# Reading a minibinder's interface with an anti-sigma-factor antagonist

The starting design is a 78-residue minibinder that rests two helices and an N-terminal loop against its target, a bacterial anti-sigma-factor antagonist.

Target sequence: MAQSEITRQARQVIVKPGTDLVASMADGFREELQQVIRESPESVTIDLTGVEMVDSVGIGVMIAVYNSLAKVEGMLKVINANKNILNLFRTMRLDRHFTVEGTA

Starting binder: SPEAYTKKEKKKIFKLFRSFKNFLINSAKKGKFIKGYLDDFQAFHNFFVPLLSEDPNDVKELYAIEKEVKEAIKKYIQ

Backbone model:
């Protein structure tokens, strides 16, 4: 079930899941982002506020979103990653492909 | 080297691969498989293959994991 908070400002879209990005949420989260990508946004920002955990399935969704955005020349940005998520993304070198930022 | 994964980093990446594989296989066995899961796994796999291509044993293991997933899909979904 899709339950992200989505904010649109011009062609920039902010998607805030508000809950962990794990296997049980993956299908709904993927569908939400595919709908957003059909709008051909300049950027999609995934705001990880309130997200404690991202598993391999959740990362798979994010990589798929990155690939889909690239096809419409859009950019992916991930913000407010907690310490563990930020370390995970850097270990996987995801930060070499799209912007990944931690909390302040 | 600055672009190479350390041994510890590789261990973590392969743990994530196996976790994803196990999720797909278990979903297929339980009749809860959704095509989108396989598409996401394929994206995950294709993302990492070129990044791990320096060691033939890593490449062999990546394709072995993919093979297990494909065999399970064939066995339980079709």
């Amino acid at each position: 079930m899709a339950q992200s908070e989505i904010t649109r400002q011009a062609r920039q879209v902010i998607v805030k899941p508000g809950t962990d990005l794990v296997a049980s949420m993956a299908d709904g989260f993927r569908e939400e982002l595919q709908q957003v990508i059909r709008e051909s946004p300049e950027s999609v920002t995934i705001d990880l506020t309130g997200v404690e955990m991202v598993d391999s399935v959740g990362i798979g969704v994010m990589i798929a979103v990155y690939n889909s955005l690239a096809k419409v020349e859009g950019m992916l940005k991930v913000i407010n990653a907690n310490k563990n998520i930020l370390n995970l993304f850097r270990t996987m070198r995801l930060d070499r492909h799209f912007t990944v930022e931690g909390t302040a | 080297s600055p672009e190479a994964y350390t041994k510890k980093e590789k261990k973590k990446i392969f743990k994530l691969f196996r976790s994803f594989k196990n999720f797909l296989i278990n979903s297929a066995k339980k009749g809860k498989f959704i095509k989108g899961y396989l598409d996401d796994f394929q994206a995950f796999h294709n993302f990492f293959v070129p990044l791990l291509s320096e060691d033939p044993n890593d490449v062999k293991e990546l394709y072995a994991i993919e093979k297990e997933v494909k065999e399970a899909i064939k066995k339980y979904i079709q």

On binder helix 1, L16, F20 and F23 cover the target's A23, S56, V57 and M92. On helix 2, F44, F47 and F48 meet a largely nonpolar target patch around I63, M92 and L94, while D40 pairs with target R30. The binder's N-terminal loop and nearby E9 gather around target R93.

All structures and outcomes here come from computation, not measurement. Each candidate makes one or two replacements in the template, the best design so far, and is compared with it.

## The nonpolar face and its edges

For predicted binding to the target, L16R is neutral. Arginine keeps leucine's contacts with target S56 and M92 and also reaches L88, so its long carbon stem may stand in for leucine. The template keeps L16.

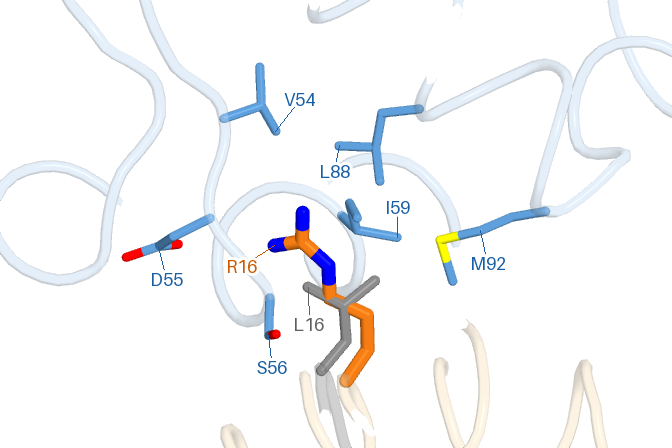
L16R near target S56, L88 and M92, with the old side chain in gray, the new one in orange and target residues in blue. In every panel, a dashed line is a polar contact in that particular model; the description keeps to bonds found in a majority of the models.

Candidate F47R brings a large loss of predicted affinity. On helix 2, the phenylalanine ring lies against target I63, L94 and H97, whereas arginine retains only H97. A charged group is probably a poor cover for this greasy surface, and F47 stays.

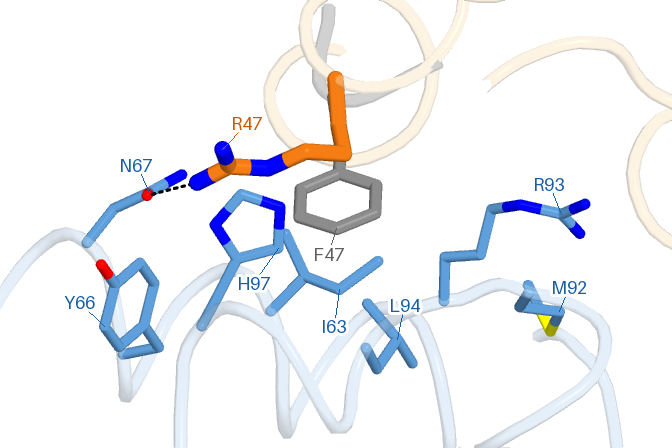
F47R beside target I63, L94 and H97.

Together, Y5Q and F20Y produce looser modelled binding than the template. In the binder's loop, glutamine gives up tyrosine's hydrogen bond to the target's M92 backbone and its packing against M92 and R93. On helix 1, Y20 reaches target G60 but loses the backbone hydrogen bond to S56. Either replacement could be responsible, and neither is kept.

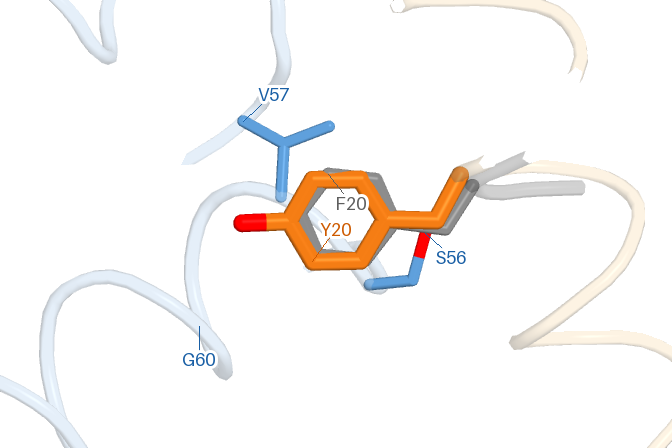
F20Y with target S56, V57 and G60.

## Charged positions on the helices

The D40K candidate probably binds far less strongly. Lysine still lies against target R30, G60 and V61, but the salt bridge to R30 gives way to neighboring positive charges. Repulsion is the likely cost, and the template retains D40.

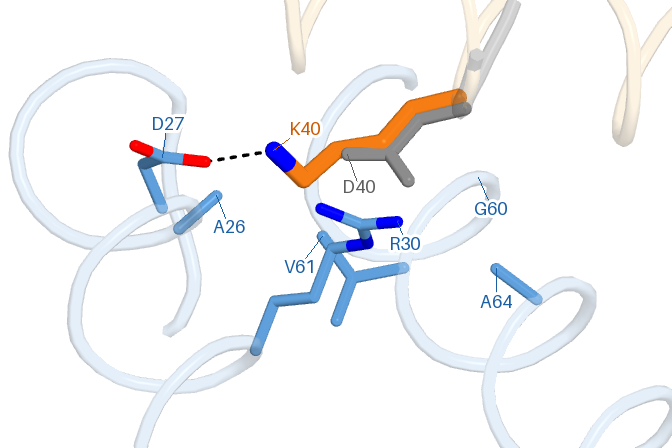
D40K among target R30, G60 and V61.

With K12N, the binder's predicted hold is looser. This helix 1 lysine only grazes target N87, L88 and T91, and asparagine grazes T91 alone. Binder L16 also loses its backbone hydrogen bond to target S56, which may signal a shift of the helix, though the local contacts explain little. K12 remains.

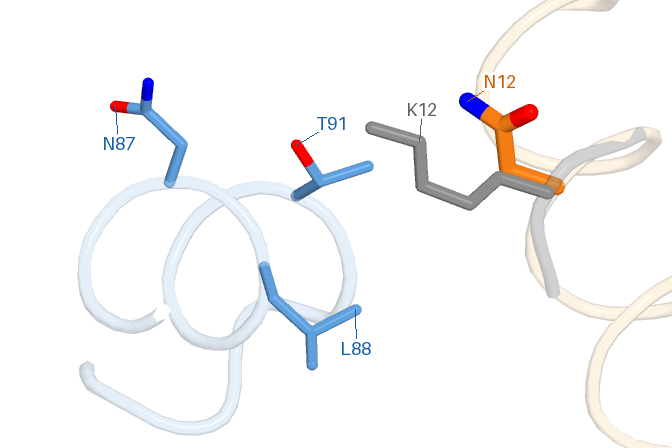
K12N near target N87, L88 and T91.

For computed binding, E9Y combined with D40L is neutral. The salt bridges to target R93 and R30 disappear, as do hydrogen bonds from binder A4 and Y5. In exchange, Y9 rests on target M92 and R93, and binder K8 and K12 gain packing, while L40 stays against target R30 and V61. New packing may offset lost polar contacts, but the individual effects cannot be separated. The template is unchanged.

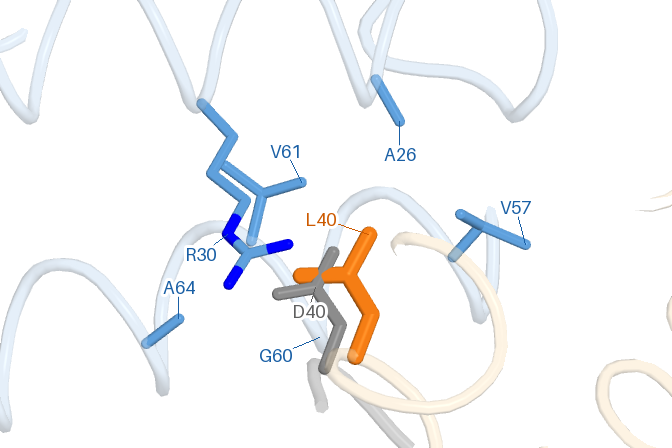
D40L beside target R30 and V61.

## Helix 1 and the N-terminal loop

Candidate F20A shows a loss of predicted affinity. Alanine keeps the backbone hydrogen bond to target S56 but lacks the ring that covers S56 and V57. Nearby, binder S19 gains a hydrogen bond to target S56 as binder L16 loses its own. The missing ring plausibly accounts for the loss, and F20 stays.

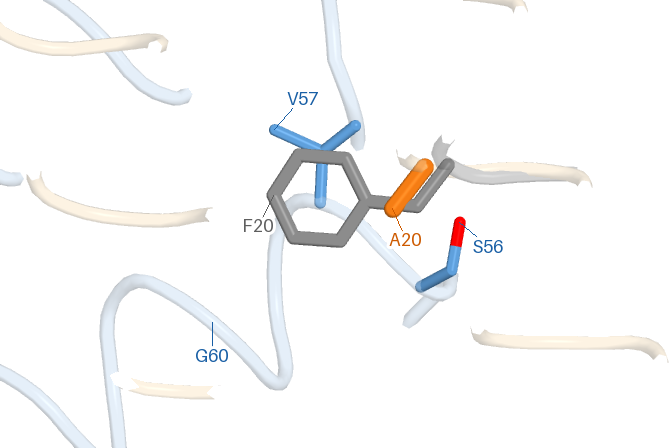
F20A facing target S56, V57 and G60.

Compared with the template, Y5P produces tighter predicted binding. Tyrosine's packing and its hydrogen bond to target M92 are gone, and proline merely brushes R93. However, binder E3 gains a backbone hydrogen bond to target R93 and binder L51 settles against the same arginine, although helix 2 sheds some other contacts. Proline restricts backbone motion and may hold the loop in a useful shape. This candidate becomes the template.

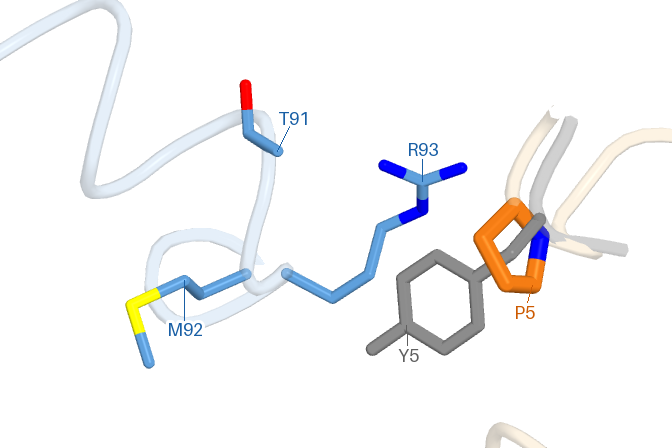
Y5P alongside target T91, M92 and R93.

## Around the target's R30 and R93

The Y37L candidate probably binds about as strongly as the template. In the current template, Y37 on helix 2 touches target A26, D27, R30 and V57 and hydrogen-bonds to D27. Leucine keeps only A26 and V57, while binder I34, D40 and A43 gain packing that may compensate. Y37 stays in the template.

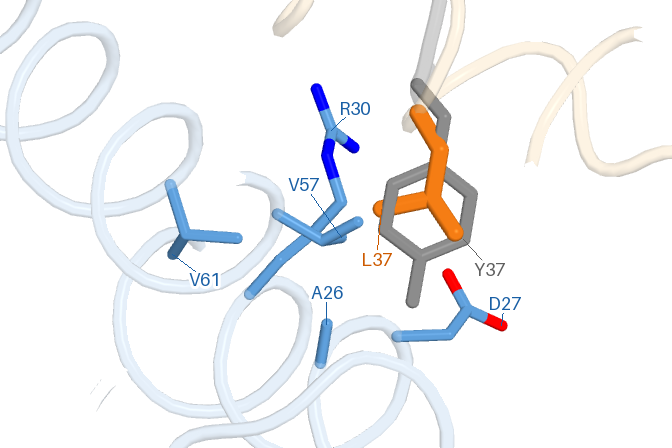
Y37L with target A26, D27, R30 and V57.

With E9A, the expected hold on the target loosens. Glutamate on helix 1 leans on target T91 and forms a salt bridge with R93, while alanine just skims T91. Binder Y37 also loses its hydrogen bonds to target D27. Since tyrosine at position 9 reaches R93 in the neutral double replacement, alanine's problem may be that it offers neither charge nor bulk. E9 is retained.

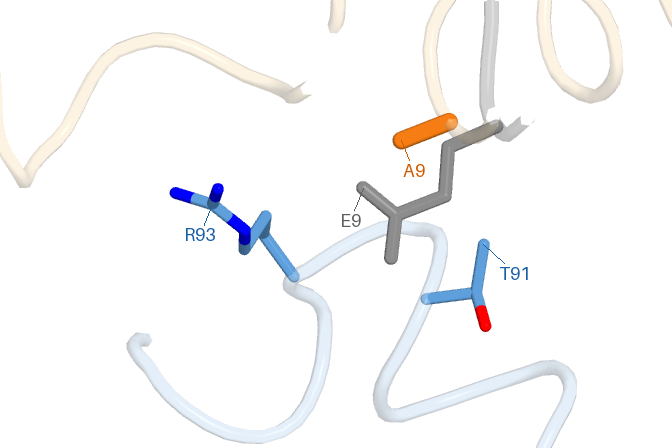
E9A next to target T91 and R93.

For modelled binding, G36R is neutral. On helix 2, glycine's backbone hydrogen bond to target R30 is exchanged for salt bridges to D27 and E31. The new arginine also lies against the like-charged R30, and binder L16 and Y37 lose some hydrogen bonding. The gains and costs appear to cancel, and the template keeps G36.

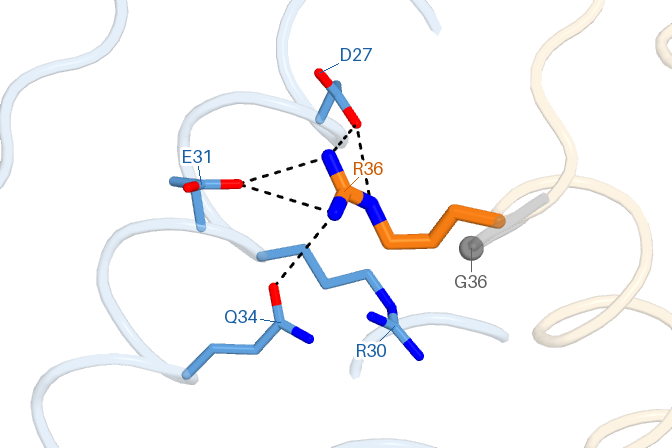
G36R near target D27, R30 and E31.

The candidate carrying E3D and Y37N shows a gain in predicted affinity. D3 keeps the backbone hydrogen bond to target R93 and makes a salt bridge to R96, which E3 lacks in the current template. N37 trades tyrosine's broad contacts for a hydrogen bond to target R30. Both offer an arginine a suitable polar partner, but neither can be credited alone. Both enter the template.

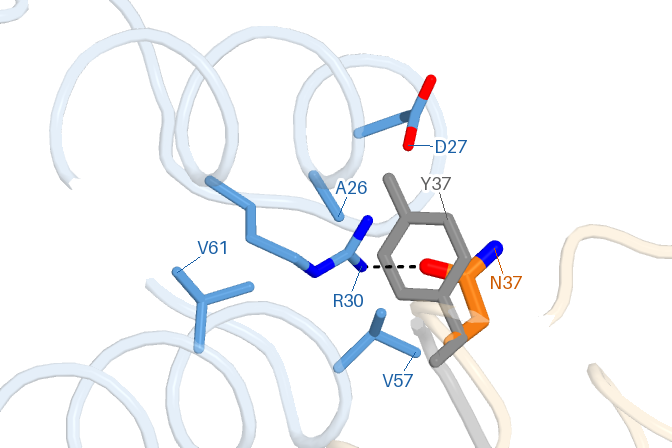
Y37N beside target D27, R30 and V57.

## The surface around the target's V57

Relative to the template, F23L produces much looser computed binding. Leucine touches target A23 and V57 just as phenylalanine does, although binder L16 loses its backbone hydrogen bond to target S56. The contacts hardly explain so large a drop, but the flat ring may help seat helix 1. F23 stays.

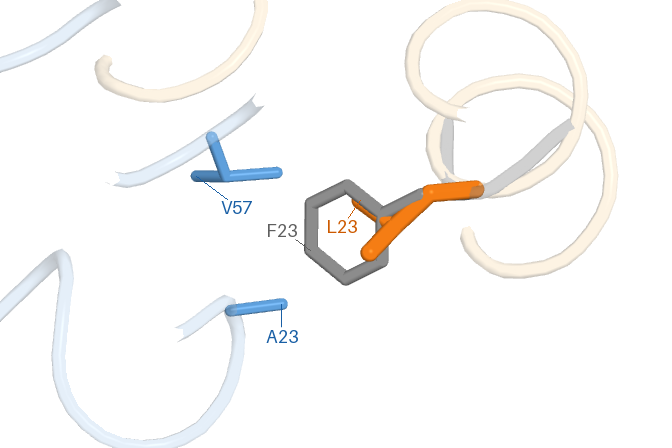
F23L against target A23 and V57.

The F20V candidate is expected to bind far less strongly. Valine still meets target S56 and V57 and adds D55, but loses the backbone hydrogen bond to S56. Like alanine it lacks the ring, and its branching close to the backbone may also sit badly in a helix. The template retains F20.

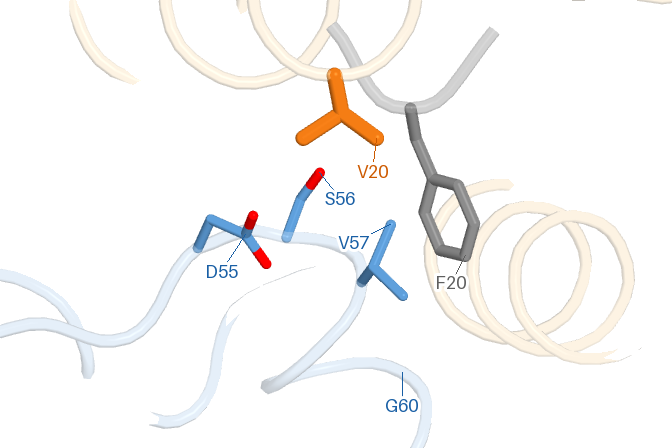
F20V with target D55, S56 and V57.

With N37F, the predicted hold is looser. Phenylalanine spreads over target A26, D27, R30 and V57 but forfeits the hydrogen bond to R30. Along with the tie between tyrosine and leucine, this suggests that extra bulk earns little at this partly charged site. N37 remains.

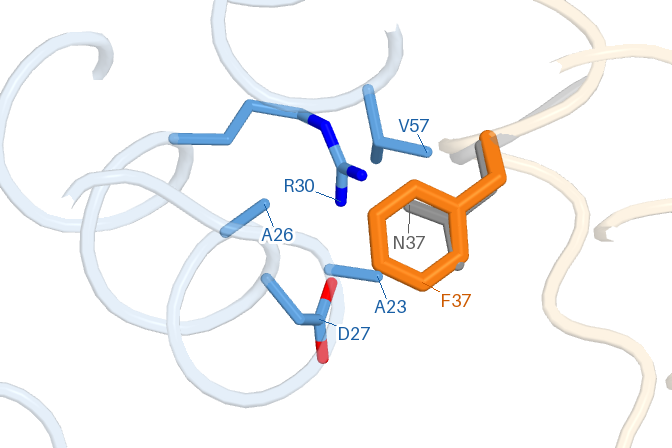
N37F among target A26, D27, R30 and V57.

## The target's M92 to H97 stretch

For predicted binding, F47D is detrimental. Aspartate touches target I63 and H97 and hydrogen-bonds to H97, but loses L94. As with arginine, a charged side chain seems unable to replace the ring's nonpolar coverage, and F47 is kept.

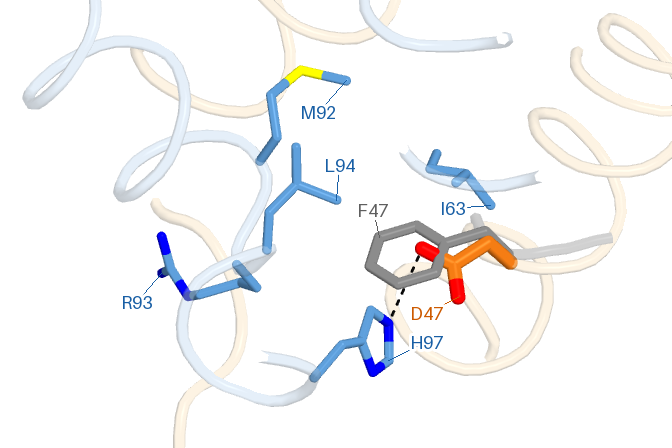
F47D near target I63, L94 and H97.

Candidate P5D gives a large loss of computed affinity. Proline only brushes target R93, and aspartate finds no lasting partner. The larger change is next door: binder D3 and A4 lose their backbone hydrogen bonds to target R93, and D3 loses its salt bridge to target R96. This fits the idea that proline positions its neighbors, and P5 stays.

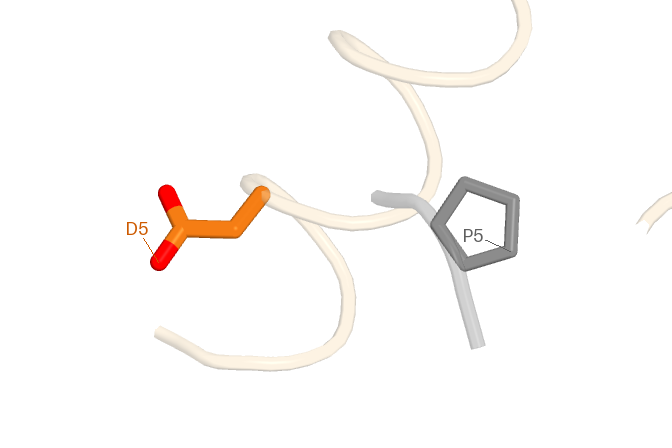
P5D with the old binder overlaid on the new pose and no target residue near enough to draw.

Set against the template, F48I produces tighter predicted binding. Phenylalanine on helix 2 presses on target M92, while isoleucine scarcely reaches it. Meanwhile, binder L16 gains contact with target L88, and binder F44 with target I63. The smaller side chain may let these residues settle more closely, and the replacement is carried forward.

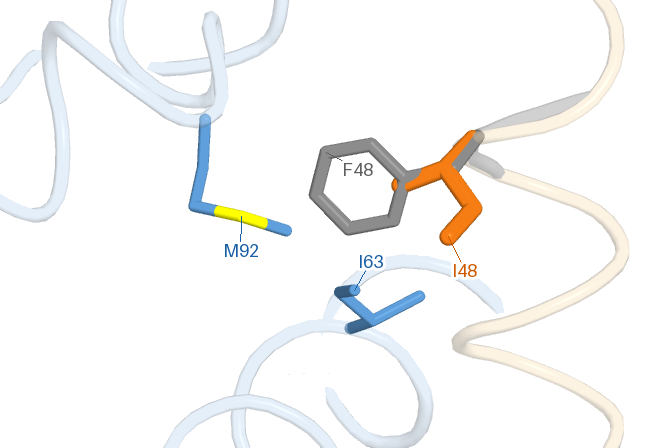
F48I beside target I63 and M92.

## What the target wants from a binder

The best design overall carries E3D, Y5P, Y37N and F48I. It is predicted to bind far better than the start, and its interface is modelled with confidence.

Final binder: SPDAPTKKEKKKIFKLFRSFKNFLINSAKKGKFIKGNLDDFQAFHNFIVPLLSEDPNDVKELYAIEKEVKEAIKKYIQ

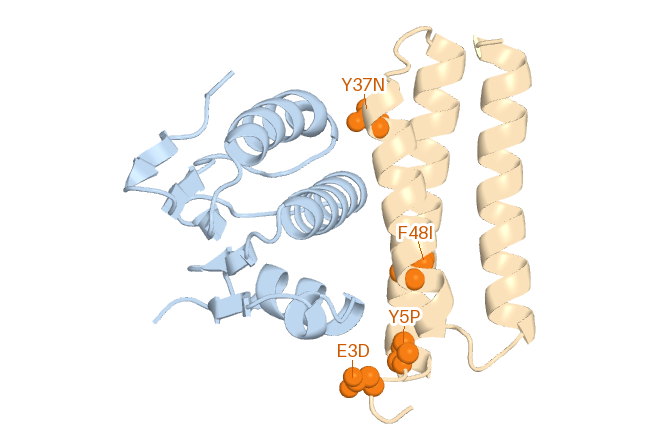
The final complex, with the target in pale blue, the binder in pale orange and side chains that differ from the start as orange spheres.

The predictions favor phenylalanine at binder positions 20 and 23, over target A23, S56 and V57, and at 47, against target I63, M92, L94 and H97. Binder L16 and F44 complete this nonpolar face, although position 16 tolerates arginine and 44 is untested. At position 48, isoleucine is preferred to phenylalanine.

Around that face, the models favor polar partners for the target's arginines: binder N37 and D40 for R30, E9 and the loop backbone for R93, and D3 for R96. They also favor proline at binder position 5, apparently to shape the loop, and lysine over asparagine at 12.

In the binder, the predictions argue against charge at 47, lysine at 40, aspartate at 5, alanine at 9, phenylalanine at 37, and smaller aliphatic side chains in place of the rings at 20 and 23.